The target is an HTH marR-type domain-containing protein from an unclassified Rhodococcus; the sequence may cover just one domain.

Target sequence: MTQYTVLLTLSDVPDMSGAQLARSCGVTQQSMAGVLNGLHRKRLIARQQSDTHGRVVLSNITSEGSLVLGRALIDVERVERTLAGSFTPEEHAAFCDFLVRTSAVFTGDALD

Starting design, an 87-residue minibinder: SEEALVEAARALAKSSGSKEDRAKALADFLKALKGELTSDFLQEEVEDEPQEIEKYLKNGDLDSPELREAILNAINFLEIIAKRMSR

In silico complex, binder last:
Amino acid sequence: MTQYTVLLTLSDVPDMSGAQLARSCGVTQQSMAGVLNGLHRKRLIARQQSDTHGRVVLSNITSEGSLVLGRALIDVERVERTLAGSFTPEEHAAFCDFLVRTSAVFTGDALD
Amino acid sequence: SEEALVEAARALAKSSGSKEDRAKALADFLKALKGELTSDFLQEEVEDEPQEIEKYLKNGDLDSPELREAILNAINFLEIIAKRMSR
Repeated sequence: MTQYTVLLTLSDVPDMSGAQLARSCGVTQQSMAGVLNGLHRKRLIARQQSDTHGRVVLSNITSEGSLVLGRALIDVERVERTLAGSFTPEEHAAFCDFLVRTSAVFTGDALD
Repeated sequence: SEEALVEAARALAKSSGSKEDRAKALADFLKALKGELTSDFLQEEVEDEPQEIEKYLKNGDLDSPELREAILNAINFLEIIAKRMSR
């Protein structure tokens, strides 16, 4: 899941550090380092050292990464259409409510 | 099948209460979701998440940082889909 979110983020915002991506995706920097290593091994991102901060590594989506993301977005759109075509507005609201409340339950935040 | 996905989504939307019930519903939905994906990239991304969640459920380790991360990662992905549904 996190690799998809990273590619989607980088398609919108270039030159992100591992720390910026970890914050954006809601994961630890250690977990993000593993995610970025996997994406780099697949050639879906490129890494470069920042000229301003010699130890900071910035990530960008590659052309292959953009093609892979494009194919993934077709699947996401098909799933969205399937659910939207079957859901009432009340069911859609209940689905969204589940996501918000479950996030709160697992982070220790109480929502009412 | 699309029918299985819709039914899993409805079951997920009706889930409430414990961490265990919510995590099980999410794992079941992710299994149904995997069956509807054609992209190798997304199939690989979804492949391990239901099994990882179910591992922590079977062990009774509902407060694990690893389970929390798996749940939140799945939720972040599903929020993207949910926002698209409102168009």

All structures here are predicted, and each reported effect comes from a computed assessment of the interface, not a measurement. Target residues are labelled as such; all others belong to the binder.

The binder has four helices. Helix 1 lies along target V79, L83, F87, F95 and F98, and helix 2 reaches target T102 and F106. The following loop hydrogen-bonds to target D75. On helix 3, F41 sits among target Y4, L7, L39, L44 and V68, while E45 hydrogen-bonds to the target's N-terminal backbone. Helix 4 runs past target F106, L99 and F95, with M85 against target L83 and F87. This design is the first baseline.

## Design 1

With L12I, K19V and F41Y, the modelled interaction gets weaker. I12 and V19 keep their predecessors' partners. Y41 adds hydrogen bonds to the backbone of target Q3 and Y4 but loses target L39. A hydroxyl may fit this largely nonpolar pocket poorly, though the substitutions are not tested separately. None is kept.

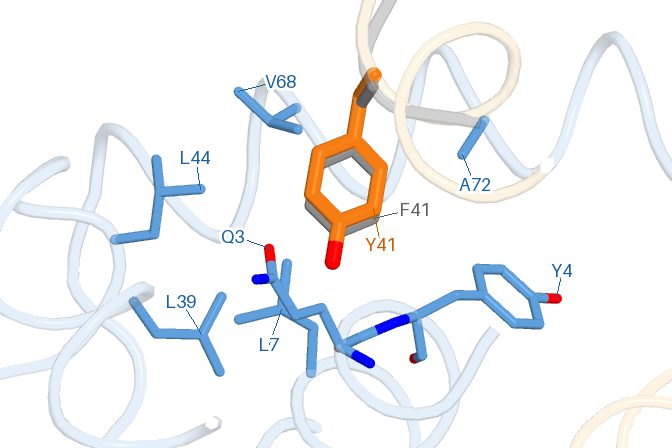
F41Y near target Q3, Y4 and L39, with the old side chain gray, the new one orange and target residues blue. Dashes in these pictures mark polar contacts in a single prediction; only those that persist from model to model count as bonds in the text.

## Design 2

F41M, L67E and I81R make the modelled interface deteriorate and are dropped. M41 no longer reaches target L39 or L44, and E67 gives up leucine's contact with target F106. R81 gains a hydrogen bond to target Y4 and a salt bridge to target E80, but these apparently do not make up for the nonpolar side chains replaced.

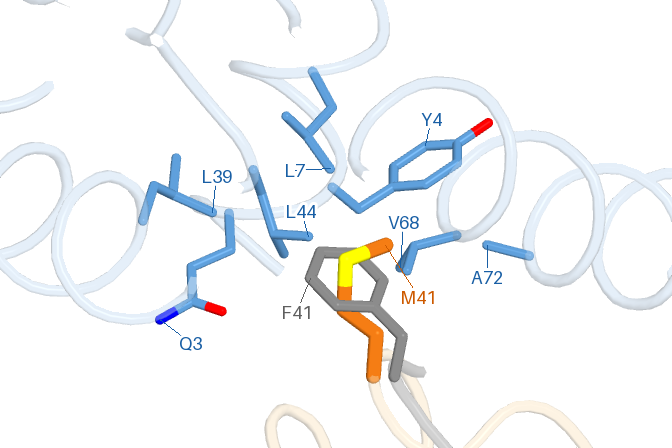
F41M among target Y4, L7, L39, L44 and V68.

## Design 3

After F41L, V46I and L78F, the modelled interaction is about the same, and the baseline stays. L41 touches only target Y4 and V68, I46 remains on target M1, and F78 adds target F95 to its contact with target L99. Either a full pocket at position 41 is dispensable, or gains elsewhere compensate.

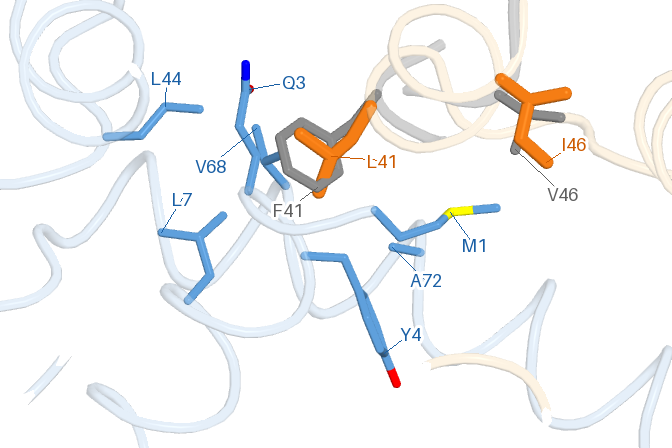
F41L and V46I with target M1, Y4, L7 and V68.

## Design 4

The modelled interface deteriorates under A9H, L78I and I80P, so they are set aside. H9 adds target L83 and I78 adds target F95, while P80 loses target L8. Proline lacks the backbone NH that a helix needs and may distort helix 4; polar histidine in nonpolar surroundings is another possible cost.

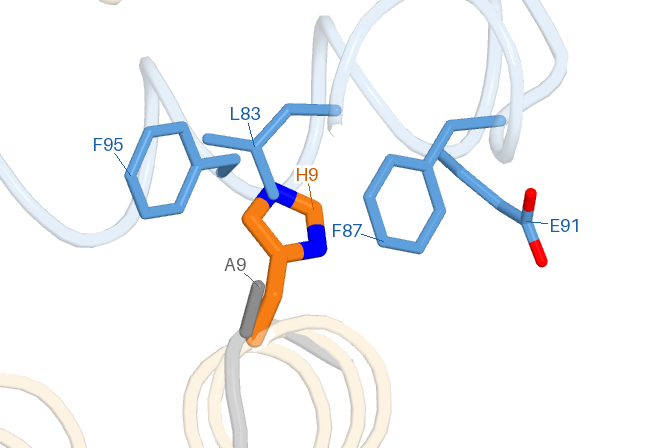
A9H beside target L83, F87, E91 and F95.

## Design 5

V46I, E49S and L78I leave the modelled interface essentially unchanged and are not adopted. I46 still meets target M1, which position 49 only grazes before and after. I78 again spans target F95 and L99. Its tolerance here points toward A9H or I80P as the problem in design 4.

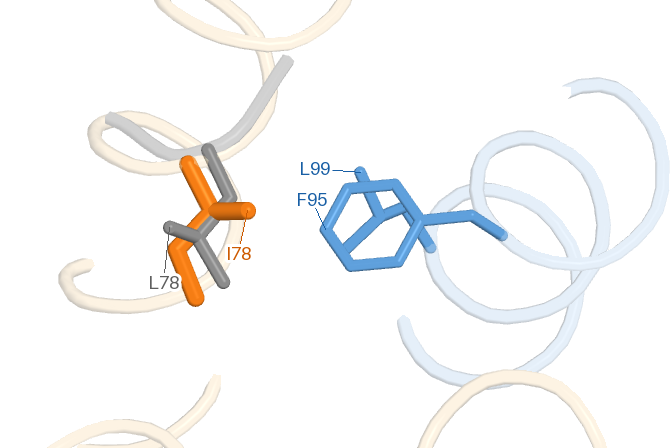
L78I next to target F95 and L99.

## Design 6

Combining R10Y, L12I and R22Q makes little difference to the modelled interaction, and the baseline stands. Y10 loses the salt bridge to target E91 but lies against target S86 and F87, perhaps an even trade. Q22 keeps the hydrogen bond to target T102, and I12 stays on target F95 and F98.

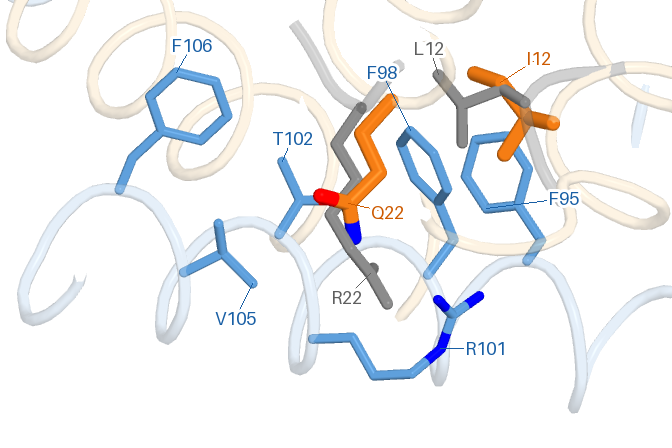
R22Q and L12I with target F95, F98, T102 and V105.

## Design 7

With L5R, K19Y and E36M, the modelled interaction gets much weaker, and all are discarded. Previously, L5 met target V79 and L83, K19 met target V105 and F106, and the E36 backbone bonded to target R78. The binder now has no reliable placement, so new contacts cannot be read. A charge at nonpolar position 5 is one plausible cause.

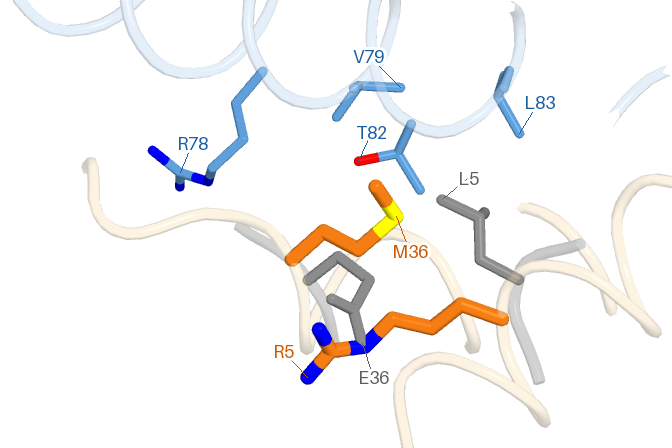
E36M and L5R with target R78, V79, T82 and L83.

## Design 8

S15N, N73S and E79K improve the modelled interface and become part of the baseline. The shorter S73 keeps a hydrogen bond to target T2 and adds one to its backbone, which may secure helix 4 against the target's N-terminus. N15 still touches target F98, and K79 still touches target L99 despite the reversed charge. The credit cannot be divided among them.

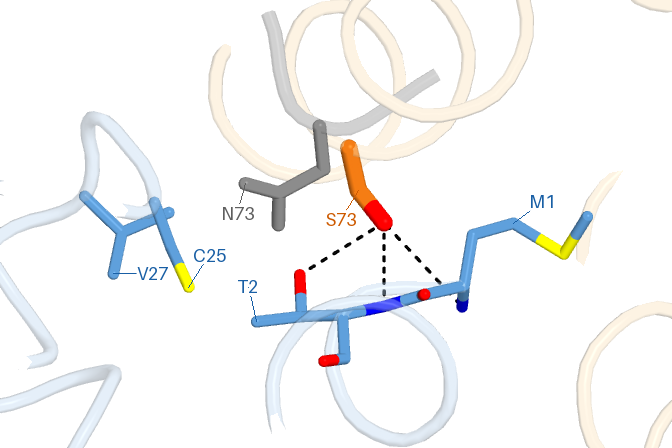
N73S near target M1, T2, C25 and V27.

## Design 9

E45F, K79Q and A82H weaken the modelled interaction relative to the new baseline and are not kept. E45 accepted hydrogen bonds from the backbone of target M1 through Y4; phenylalanine cannot, and merely touches target M1. Losing this cap on the start of a target helix probably matters. Q79 stays on target L99, while H82 exchanges target F95 for packing on target H92 and C96.

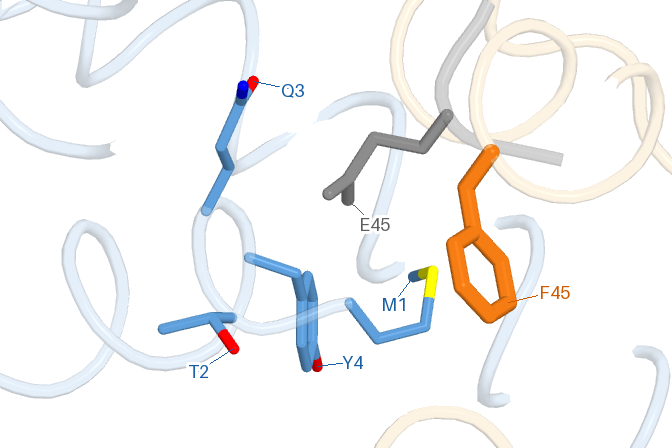
E45F at target M1, T2, Q3 and Y4.

## Design 10

The modelled interface deteriorates with V46L, R68N and A82V, leaving the baseline in place. L46 retains target M1, and N68 adds a hydrogen bond to the backbone of target F106. V82 reaches target C96 but loses alanine's backbone bond to target H92, suggesting that added bulk shifts this end of helix 4.

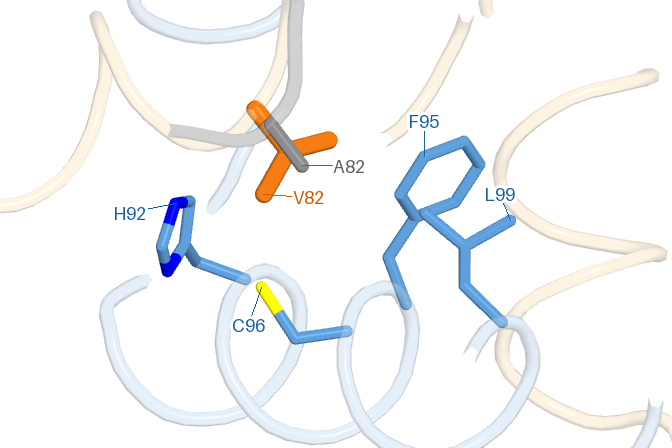
A82V beside target H92, F95, C96 and L99.

## Design 11

L5T, I75K and L78Y make the modelled interaction far weaker and are rejected. T5 loses target V79 and only brushes target L83. K75 keeps target S103 but loses target L99 and T102, while Y78 adds target C96. Placing polar groups where hydrophobic side chains sat is the likely penalty.

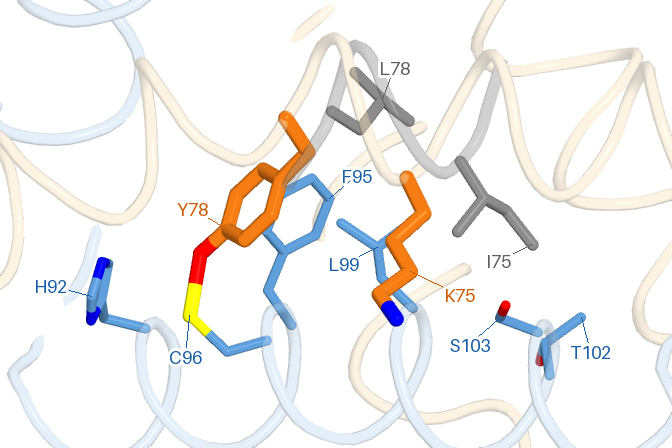
L78Y and I75K along target F95, C96, L99, T102 and S103.

## Design 12

Under F41Y, K79M and M85V, the modelled interaction gets weaker, and nothing carries forward. Y41 again trades target L39 for hydrogen bonds to the target backbone. M79 adds target V100, but the shorter V85 no longer reaches target F87. Both the hydroxyl at 41 and the reduced reach at 85 are suspects.

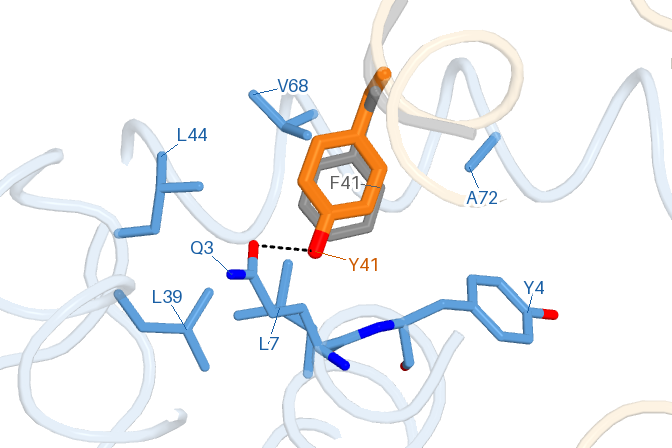
F41Y among target Q3, Y4, L7, L39 and L44.

## Design 13

A13E, R22L and A82W cause the modelled interface to deteriorate and are dropped. E13 brings a negative charge close to target E91, L22 cannot hydrogen-bond to target T102, and W82 loses the backbone bond to target H92. Each gains packing, which seems insufficient to offset repulsion and lost hydrogen bonds.

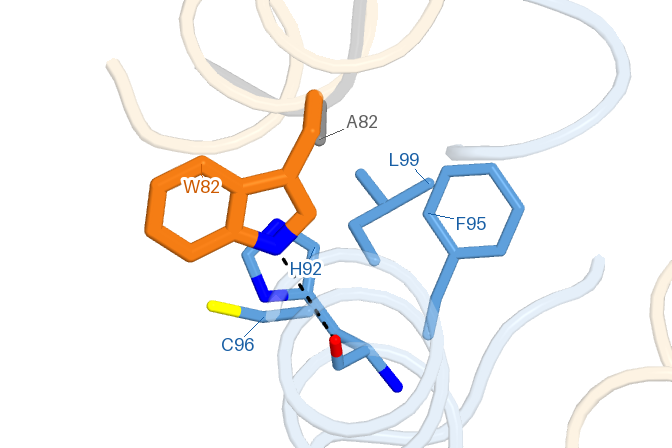
A82W with target H92, F95, C96 and L99.

## Design 14

With E2L, R68W and L78R, the modelled interface deteriorates sharply, so the baseline holds. L2 stays on target T82, and W68 spreads over target S103, F106 and T107. R78 loses target F95 and puts a charge beside target L99, a likely mismatch. S73 also loses its hydrogen bonds to target T2.

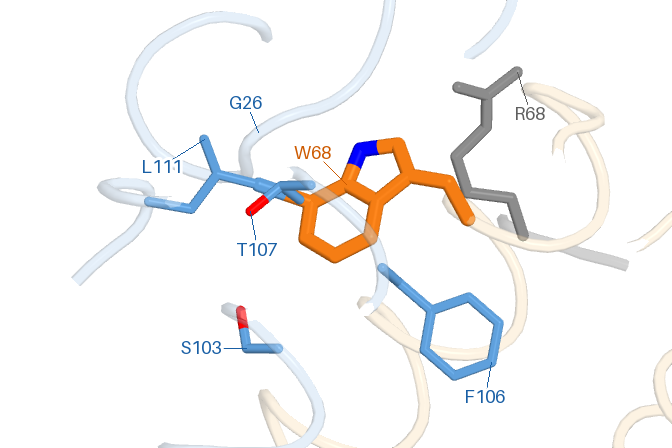
R68W near target S103, F106 and T107.

## Design 15

The modelled interaction holds steady with L42M, K79Y and R84L, which are not retained. M42 keeps target Y4 and A72. Y79 adds target V100 and a hydrogen bond to the backbone of target L99, while L84 forfeits the salt bridge to target E80. These changes may cancel.

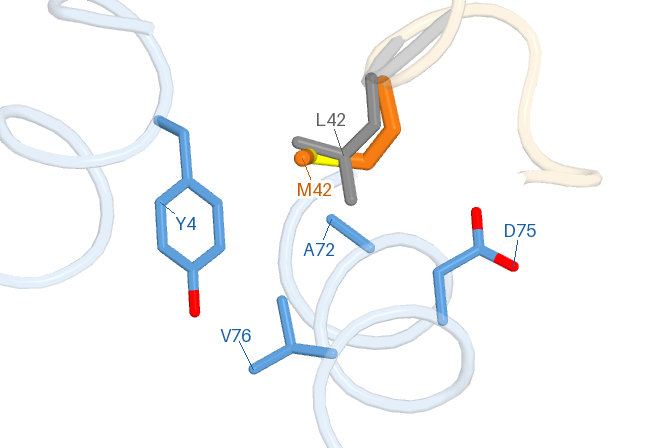
L42M beside target Y4, A72, D75 and V76.

## Design 16

R22N, L72N and M85L give a weaker modelled interaction and are set aside. N22 preserves the hydrogen bond to target T102. N72 loses leucine's hold on target S103 and only skims target T107, and L85, like valine earlier, misses target F87. Poorer nonpolar packing along helix 4 could explain the decline.

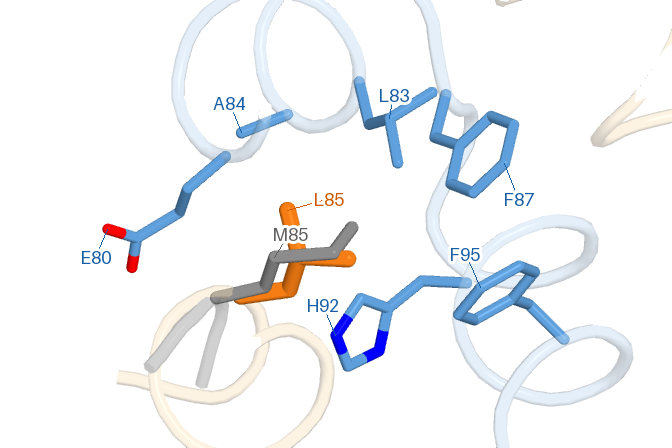
M85L among target E80, L83, A84, F87 and H92.

## Design 17

With L5I, T38D and I81V, the modelled interaction gets stronger, and this becomes the baseline. I5 and V81 keep target V79 and E80, respectively. D38 loses threonine's side-chain bond to target D75 and sits near that like charge, but keeps its backbone bond and gains a salt bridge to target R78. Elsewhere, E49 bonds to the backbone of target M1, and R84 pairs with target E77. Together, these polar gains may outweigh the repulsion.

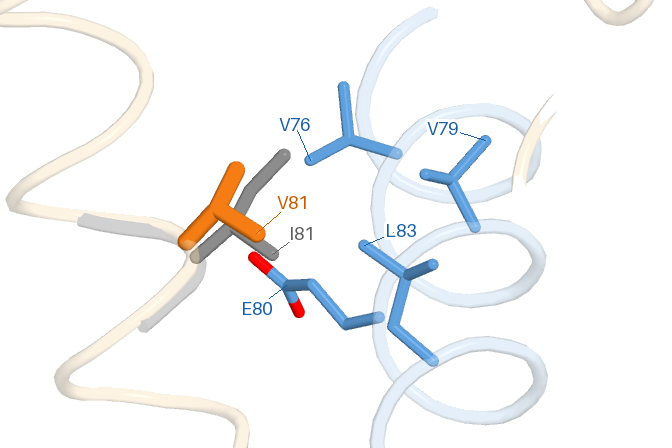
I81V near target V76, V79, E80 and L83.

## Design 18

A9V, L37P and V81L greatly weaken the modelled interaction and are discarded. V9 adds target F95, P37 still touches target D75, and L81 moves from target E80 to target V79. The E49 bond to target M1 and the R84 salt bridge to target E80 disappear. The contacts hardly explain so large a decline; crowding at 9 or a constrained loop at 37 may contribute.

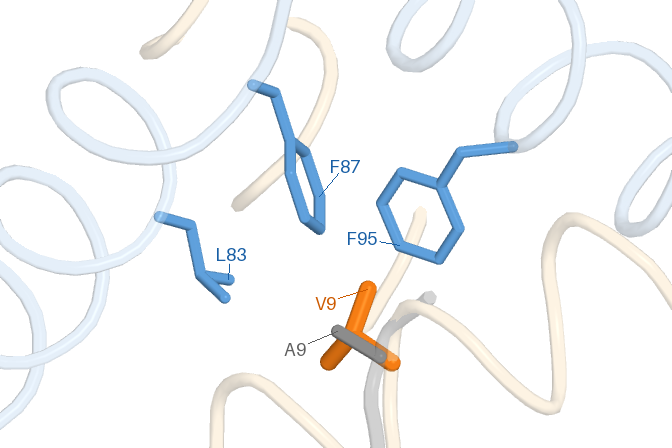
A9V beside target L83, F87 and F95.

## Final design

Design 17 is the best overall, with a far stronger modelled interaction than the start. It carries L5I, S15N, T38D, N73S, E79K and I81V.

Final sequence: SEEAIVEAARALAKNSGSKEDRAKALADFLKALKGELDSDFLQEEVEDEPQEIEKYLKNGDLDSPELREAILSAINFLKIVAKRMSR

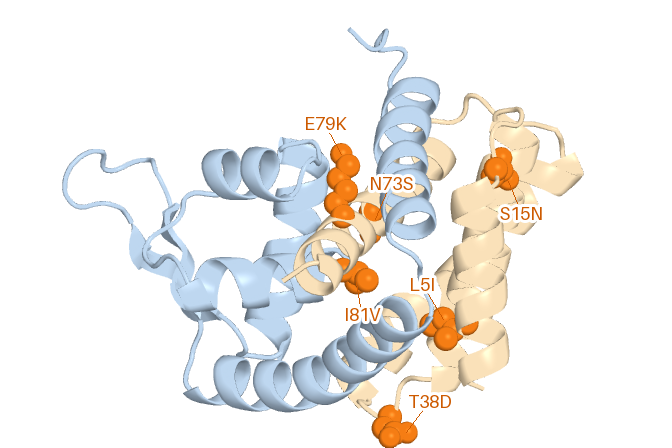
The final complex, with the target pale blue, the binder pale orange and side chains that differ from the start as orange spheres.

## What this target wants

Because substitutions come in groups, preferences at single positions are inferences. The predictions favor hydrophobic side chains along the target's surface from V79 to T107: leucine or isoleucine at 5, leucine at 72, isoleucine at 75, a nonpolar residue at 78, and methionine at 85 to reach target F87. Alanine is favored at 9, 13 and 82. Phenylalanine suits the pocket at 41, with leucine tolerated in one combination.

Around this packing, the predictions favor well-placed polar groups: E45 on the target's N-terminal backbone, S73 at target T2, D38 by target R78, and a side chain at 22 that can hydrogen-bond to target T102.

They disfavor designs with charged or polar residues at 5, 72, 75 or 78, extra bulk at 9 or 82, an acid at 13, tyrosine at 41, or proline at 37 or 80, even when those designs gain contacts.